Side-chain swaps in a minibinder against the propanediol dehydratase small subunit

The target was the small subunit of propanediol dehydratase from the Terrabacteria group, or possibly one domain of it.

Target sequence: MTISAHSGRGLEQVTVEAARNGDLTLDDIRISRETLLVQAEAAEATGSAQLGTNLRRAAELTALSTDDMLAAYEALRPGRSTFEELEELAQRLVAQEAHACAELVREAAAAYRRRGLLR

The site was a largely helical surface, with nonpolar target residues such as Leu61, Met69, Tyr73 and Leu76 bordered by a loop containing Ile31. A 94-residue minibinder lay against it through its second and third helices.

Starting design: MSELERLAAEIRDEIADIADDDDDDDDDPRSPYSSNFARQFVRLFLLILDISLSSVISIAKENPELIEKAEELLKIIKEIVKKIKKRIRAARNS

Structure prediction before any mutation:
Amino acid sequence: MTISAHSGRGLEQVTVEAARNGDLTLDDIRISRETLLVQAEAAEATGSAQLGTNLRRAAELTALSTDDMLAAYEALRPGRSTFEELEELAQRLVAQEAHACAELVREAAAAYRRRGLLR
Amino acid sequence: MSELERLAAEIRDEIADIADDDDDDDDDPRSPYSSNFARQFVRLFLLILDISLSSVISIAKENPELIEKAEELLKIIKEIVKKIKKRIRAARNS
């Protein structure tokens, strides 16, 4: 019971579902949000604050598709987005309950505005 | 089981290549932090994949009848990692 797919299904069911849909997402193969939050708490308890922060952020992204991740990556590159486009990305992350990641995006938008790295 | 572990090592090498790239220094040599937001985001996604990889291996170790299925899943993770690497490198060249 220590390990499960994000969907909560066994390995065979995850593969069959992906084949039927003709699509394969990170949900089909990844660790659950809850497991990552447990690991984040453990890292924080042992004094690894940076690791804990990253694990909490990663937990927020477990539902994100690969294509959505790559779109966010492109948007977050210097010079690629307006301030408003980055705020829209942050709002989409909030809608997915990805608050710490949305905060990271807003930090990027503010930093890029200060440095002249907005589109 | 040794084939599963070898495949996992290949995937981890590819993840490390993506995560350890020093593109922060290449974007702005006068500002070492100028590009790390995009890299931080990718690293979070790669962290999910790495832990998921470990989970699949652990399941296969406890359930030998699932080794072939676990190998299929690792090949899927490998293809996802290869897609990410290709798309990031194409984007940086654009």
């Amino acid at each position: 019971m220590t390990i499960s797919a994000h969907s909560g299904r066994g390995l065979e069911q995850v593969t069959v579902e992906a084949a039927r849909n003709g699509d394969l997402t990170l949900d089909d193969i990844r660790i659950s949000r809850e497991t990552l939050l447990v690991q984040a708490e453990a890292a924080e308890a042992t004094g690894s604050a940076q690791l804990g922060t990253n694990l909490r952020r990663a937990a927020e992204l477990t539902a994100l598709s690969t294509d959505d991740m790559l779109a966010a990556y492109e948007a977050l590159r210097p010079g690629r987005s307006t301030f408003e486009e980055l705020e829209e990305l942050a709002q989409r992350l909030v809608a997915q309950e990805a608050h710490a990641c949305a905060e990271l995006v807003r930090e990027a938008a503010a930093a890029y505005r200060r440095r002249g790295l907005l589109r | 089981m040794s084939e599963l572990e070898r495949l996992a090592a290949e995937i981890r090498d590819e993840i490390a290549d993506i995560a350890d790239d020093d593109d922060d220094d290449d974007d702005d040599p006068r500002s070492p932090y100028s590009s790390n937001f995009a890299r931080q985001f990718v690293r979070l996604f790669l962290l999910i994949l790495d832990i998921s990889l470990s989970s699949v291996i652990s399941i296969a170790k406890e359930n030998p009848e699932l080794i072939e299925k676990a190998e299929e899943l690792l090949k899927i993770i490998k293809e996802i990692v290869k897609k990410i690497k290709k798309r990031i490198r194409a984007a940086r060249n654009s």

All structures and changes in binding described here came from computation, not experiment. Each round modified the running best, initially the starting design, and was compared with it.

In round 1, S35G/A38V/I59L was predicted to leave the running best much the better binder. Binder loop position 35 had no steady contact before or after. In helix 2, Val38 kept alanine's contacts with target Tyr73 and Leu76 but lost Arg77, while Leu59 lost target Leu11. The cost could not be assigned to one swap.

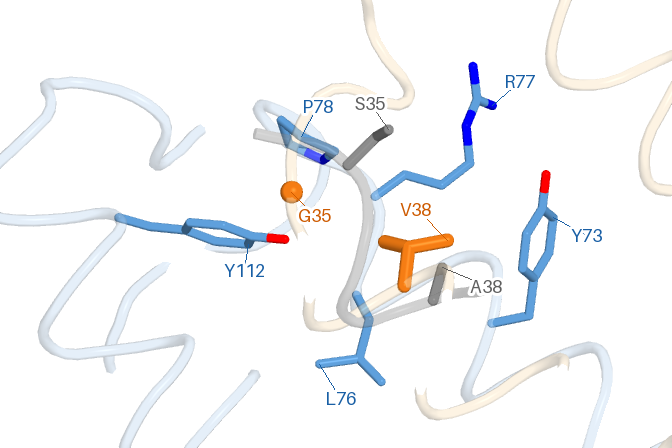
A38V and S35G near target Tyr73, Leu76 and Arg77, with old side chains gray, new ones orange and target residues blue. Only one of the repeated predictions is pictured each time, with dashes for its possible hydrogen bonds; the description keeps to bonds found in a majority of the models.

In round 2, the binder carrying A38L showed a large loss of predicted affinity. Alanine had fitted against target Tyr73, Leu76 and Arg77, whereas the leucine variant yielded no reliable bound structure. The space probably accommodated little more than a methyl group.

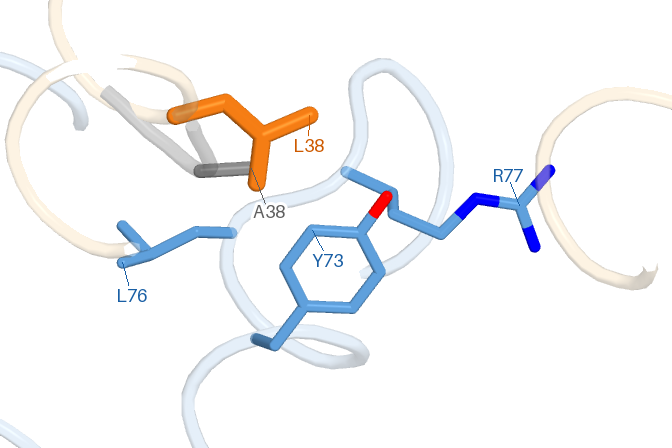
A38L with target Tyr73, Leu76 and Arg77.

The predicted consequence of F37P, in round 3, was strengthened binding. Near the start of binder helix 2, phenylalanine had touched target Leu104, Glu107, Ala108, Ala111 and Tyr112; proline retained only Ala108 and Tyr112. However, binder Tyr33 now reached target Leu104, and the backbone of binder Ser35 hydrogen-bonded to target Arg115, although binder Lys69 lost target Leu11. Proline suits the first turn of a helix and may have settled the preceding loop against the target. This design became the running best.

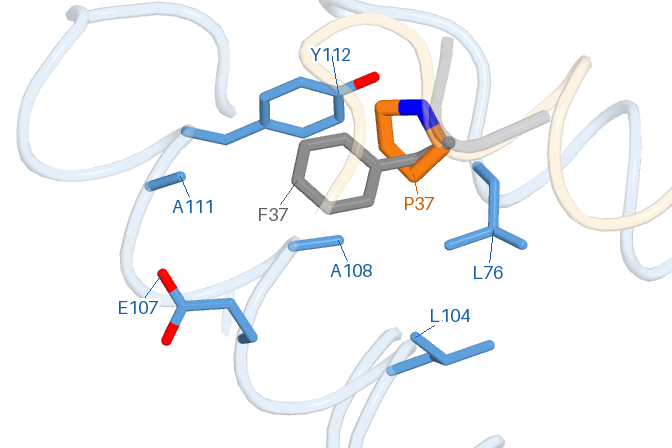
F37P with target Leu104, Glu107, Ala108 and Tyr112.

With I51S in place in round 4, predicted binding stayed about level. Isoleucine in binder helix 2 had rested on target Ile31 and Leu36, while serine only grazed Ser32, Thr35 and Leu36. A new contact between binder Leu47 and target Ala58 may have offset the lost nonpolar surface. The swap was not kept.

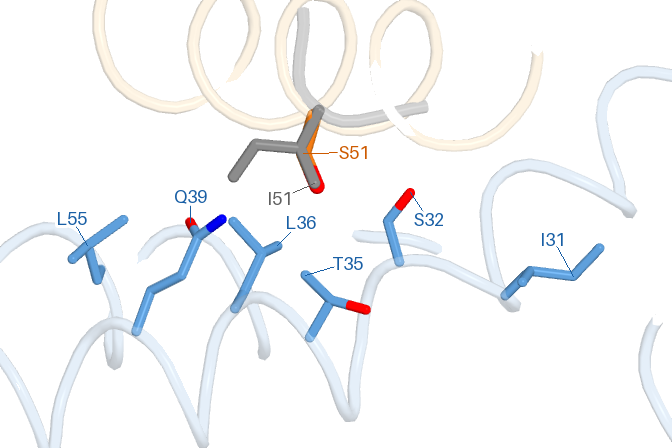
I51S with target Ile31, Ser32, Thr35 and Leu36.

In round 5, the effect of Y33N/I48V/K69F on modelled binding was negative. Binder Asn33 lost tyrosine's packing on target Leu104 and Glu107, the shorter Val48 held target Ala58 and Thr62 but lost Leu61, and position 69 remained peripheral. Target Arg115 exchanged its hydrogen bond with binder Ser35 for a salt bridge with binder Asp28. Either smaller side chain could have contributed to the decline.

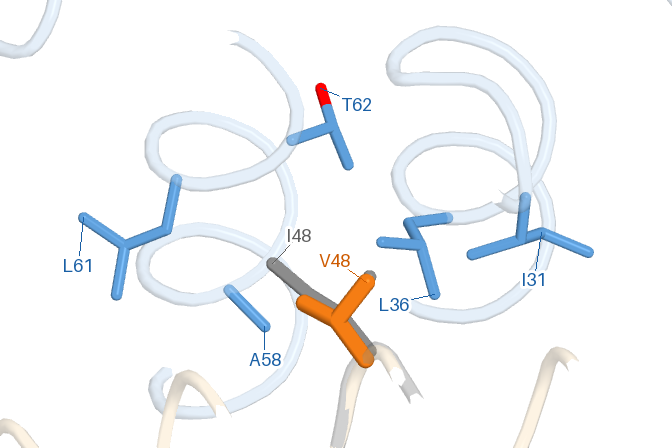
I48V with target Ala58, Leu61 and Thr62.

Round 6 introduced I76W, which was predicted roughly to match the running best. Isoleucine in binder helix 3 had only brushed target Leu24. The larger tryptophan reached target Ile29, but binder Tyr33 lost target Leu104, and the swap was not retained.

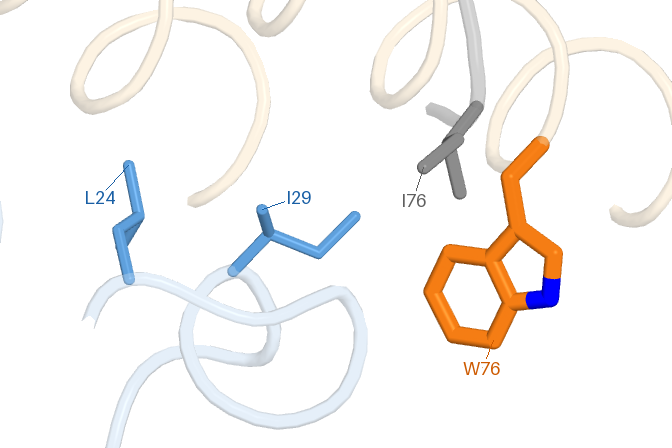
I76W with target Leu24 and Ile29.

The binder carrying S35E, in round 7, showed a loss of computed affinity. The backbone hydrogen bond to target Arg115 disappeared, and glutamate formed no steady salt bridge in its place. Binder Tyr33 also left target Leu104 and Glu107. Despite new packing on target Ile3 and Leu76, the swap appeared to have unsettled the binder loop.

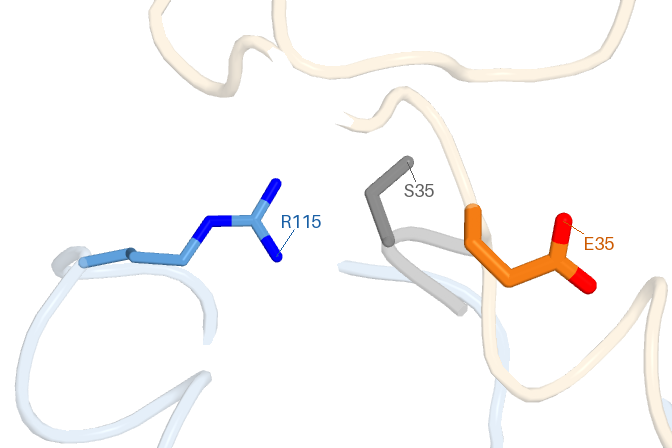
S35E with target Arg115.

In round 8, the expected consequence of S52W was greatly weakened binding. Serine in binder helix 2 had hydrogen-bonded to the backbone of target Ile31. Tryptophan lay against Ile29 and Ile31 without that bond, and the binder's Ser35 bond to target Arg115 was also lost. A bulky ring was probably a poor fit so close to the target backbone.

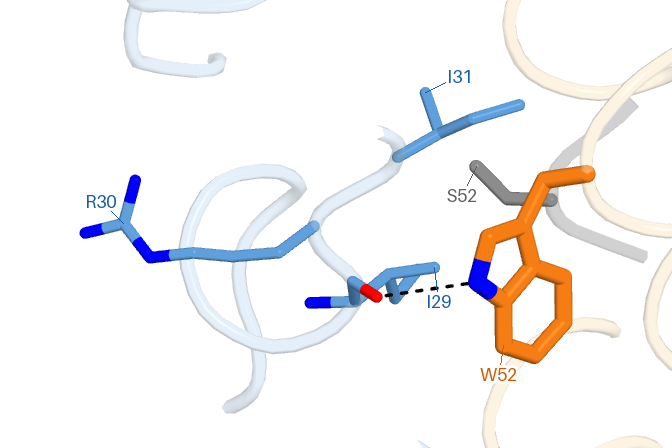
S52W with target Ile29, Arg30 and Ile31.

With A38F in round 9, predicted binding fell steeply. Alanine's packing against target Tyr73, Leu76 and Arg77 gave way to a complex that could not be modelled with confidence. As with leucine, crowding was the likely cause.

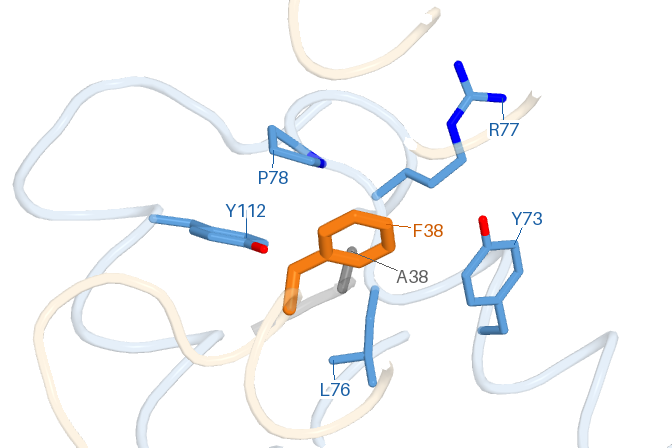
A38F with target Tyr73, Leu76 and Arg77.

The effect of F41L/L66V/L73M in round 10 was predicted to be negative. Binder Phe41 had filled a nonpolar pocket formed by target Leu61, Ala72, Leu76, Leu93 and Cys101. Leucine kept the first two and added Met69 but lost the rest. In helix 3, Val66 settled on target Ala19, and Met73 preserved contacts with target Leu24 and Ile29. An underfilled pocket was a plausible explanation, though the swap at 41 was not isolated.

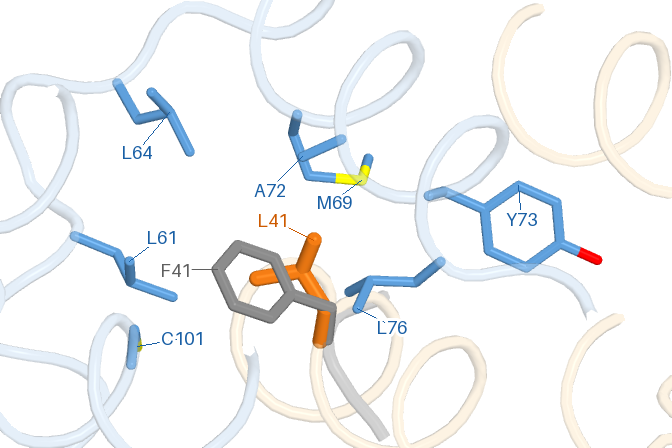
F41L with target Leu61, Met69, Ala72, Leu76 and Cys101.

In round 11, Y33R/I59F/I88E was predicted to leave the running best far ahead. Binder Arg33 lost target Leu104 and Glu107, and Phe59 lost target Glu12 and Thr15. In helix 3, Glu88 stayed against target Tyr73 and added a hydrogen bond to it. That bond apparently did not make up for the lost packing, which extended to target Thr62 and Met69.

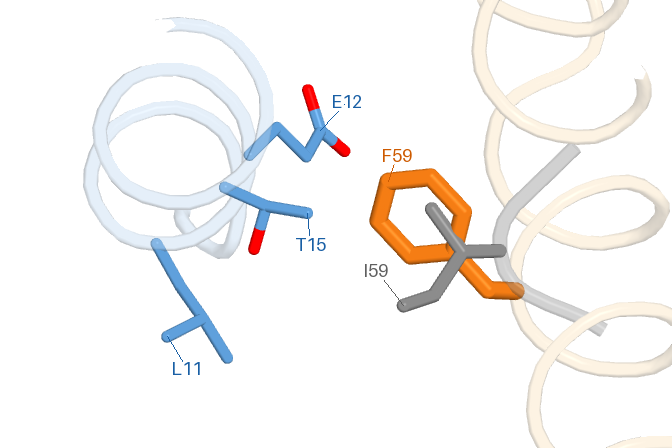
I59F with target Leu11, Glu12 and Thr15.

In round 12, the binder carrying S52W/L66Y/S94Y showed a large loss of modelled affinity. Binder Trp52 traded serine's bond to the target Ile31 backbone for one to Ile29, and packed along Ile29 to Ile31. Binder positions 66 and 94, previously marginal, gained hydrogen bonds to target Met1 and Arg80, respectively. These additions did not rescue the tryptophan, suggesting that bulk at 52 was the difficulty.

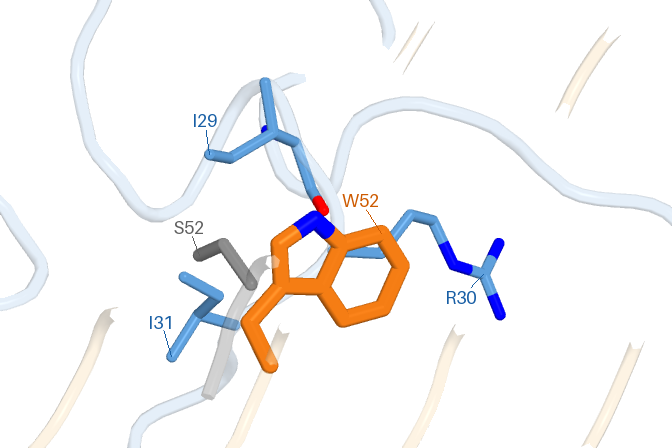
S52W with target Ile29, Arg30 and Ile31.

The computed consequence of F45M, in round 13, was weakened binding. Phenylalanine in binder helix 2 had covered target Ser65, Thr66 and Met69, whereas methionine touched Met69 and Leu70. The whole binder shifted, and its Tyr33 lost target Leu104 and Glu107. The flat ring may have held a position that a flexible chain could not.

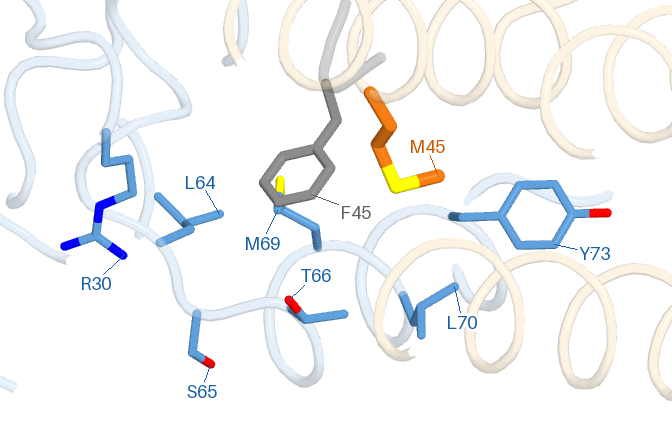
F45M with target Ser65, Thr66, Met69 and Leu70.

With F45L in round 14, predicted binding fell sharply. Of the ring's three target partners, leucine retained only Met69, and binder Ile84 and Ala91 lost packing on target Met69 and Arg77, respectively. Hydrophobicity alone seemed insufficient at this position.

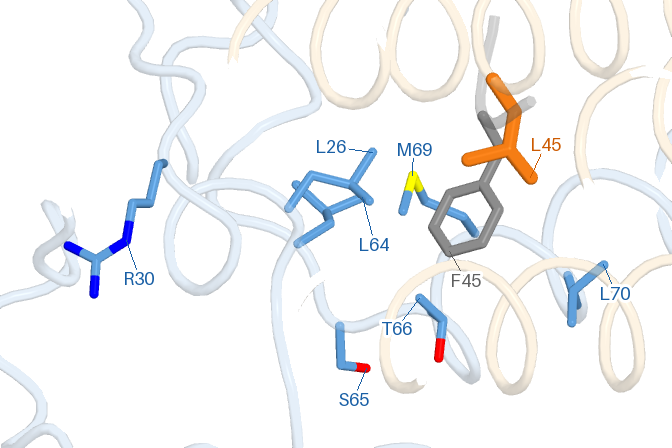
F45L with target Ser65, Thr66 and Met69.

In round 15, the effect of L44W/I59Y/L73V on modelled binding was about neutral. In binder helix 2, Trp44 kept leucine's contacts with target Asn54, Arg57 and Leu61, added Ala58, Cys101 and Leu104, and hydrogen-bonded to Asn54. Binder Tyr59 moved from target Glu12 and Thr15 to Leu11, Val73 kept the same partners, and Ser35 lost its bond to target Arg115. The broader contact brought no net benefit, and the swaps were not kept.

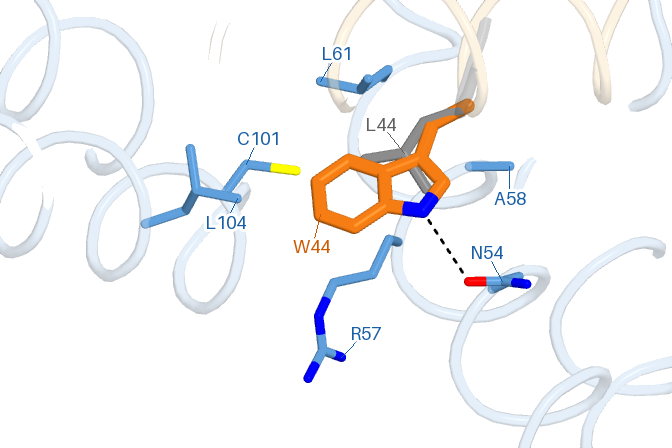
L44W with target Asn54, Arg57, Ala58, Leu61, Cys101 and Leu104.

In round 16, the design with F45Y/I48Q/R87F was predicted to outperform the running best. Binder Tyr45 preserved the aromatic ring, packed on target Leu61, Leu64, Thr66 and Met69, and hydrogen-bonded to Thr66 and the backbones of Leu64 and Thr66. Binder Gln48 exchanged target Ala58 and Leu61 for Arg30 while keeping Thr62. In helix 3, Phe87 added target Tyr73 to arginine's contact with Leu70. Both the new hydroxyl and the added nonpolar packing may have helped, but their shares could not be separated. All three swaps were carried forward.

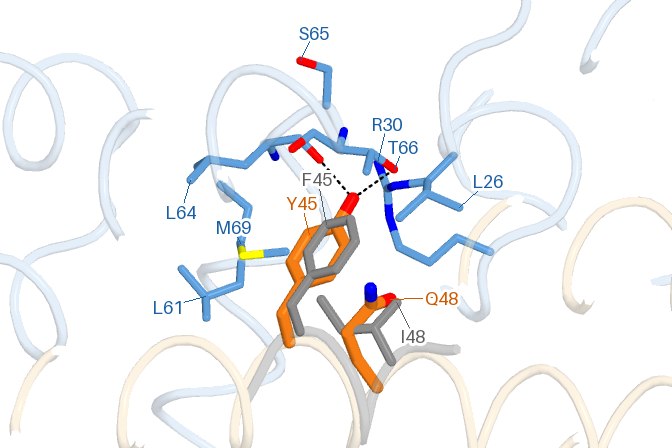
F45Y and I48Q with target Arg30, Leu61, Leu64, Thr66 and Met69.

In round 17, the binder carrying L73K/I76T/I80K showed essentially no change in predicted affinity. Along binder helix 3, Lys73 replaced packing on target Ile29 with a salt bridge to Asp28, Thr76 lost target Leu24 and Ile29, and Lys80 lost target Leu26 and only skimmed Thr66. The salt bridge and new binder backbone bonds to target Gln50 may have balanced these losses. The swaps were not retained.

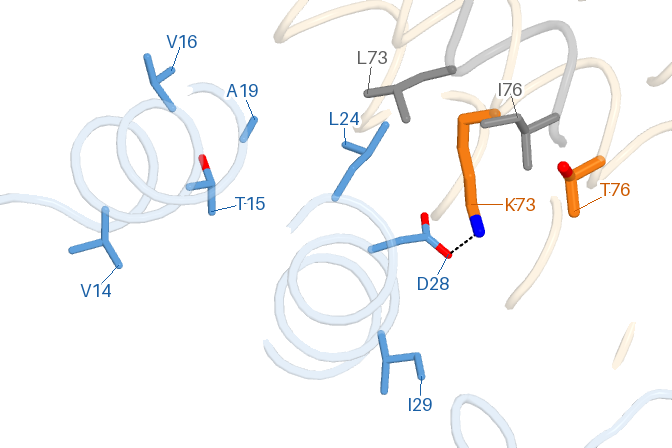
L73K and I76T with target Leu24, Asp28 and Ile29.

The best design overall came from round 16 and carried F37P/F45Y/I48Q/R87F. It was predicted to bind better than the starting design, with a confidently modelled interface.

Final design: MSELERLAAEIRDEIADIADDDDDDDDDPRSPYSSNPARQFVRLYLLQLDISLSSVISIAKENPELIEKAEELLKIIKEIVKKIKKFIRAARNS

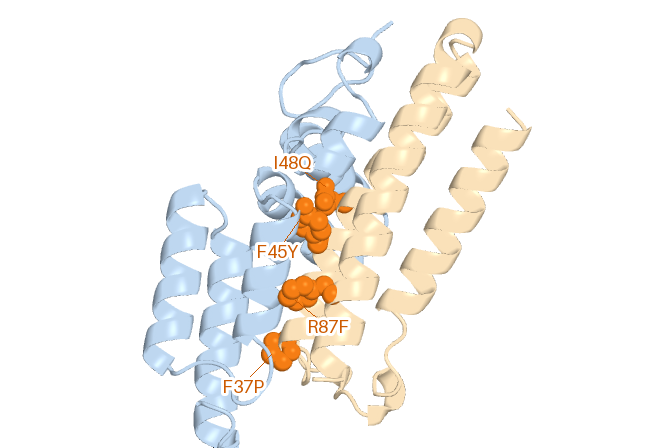
The final complex, with the target pale blue, the binder pale orange and side chains that differ from the start as orange spheres.

The predictions favored a binder anchored by helix 2, with proline at 37, alanine at 38 against target Tyr73 and Leu76, an aromatic ring at 45 beside target Thr66 and Met69, and serine at 52 bonding to the target Ile31 backbone. Tyr45 did best in combination with Gln48 and Phe87. The models also supported keeping binder Ser35 and, less directly, Tyr33 against target Leu104 and Phe41 in its nonpolar pocket. Binder positions 51 and 76 tolerated single swaps, and 44, 73 and 80 tolerated change within combinations. The predictions argued against bulk at 38 or 52, methionine or leucine at 45, and glutamate at 35, and extra contacts alone did not reliably improve modelled binding.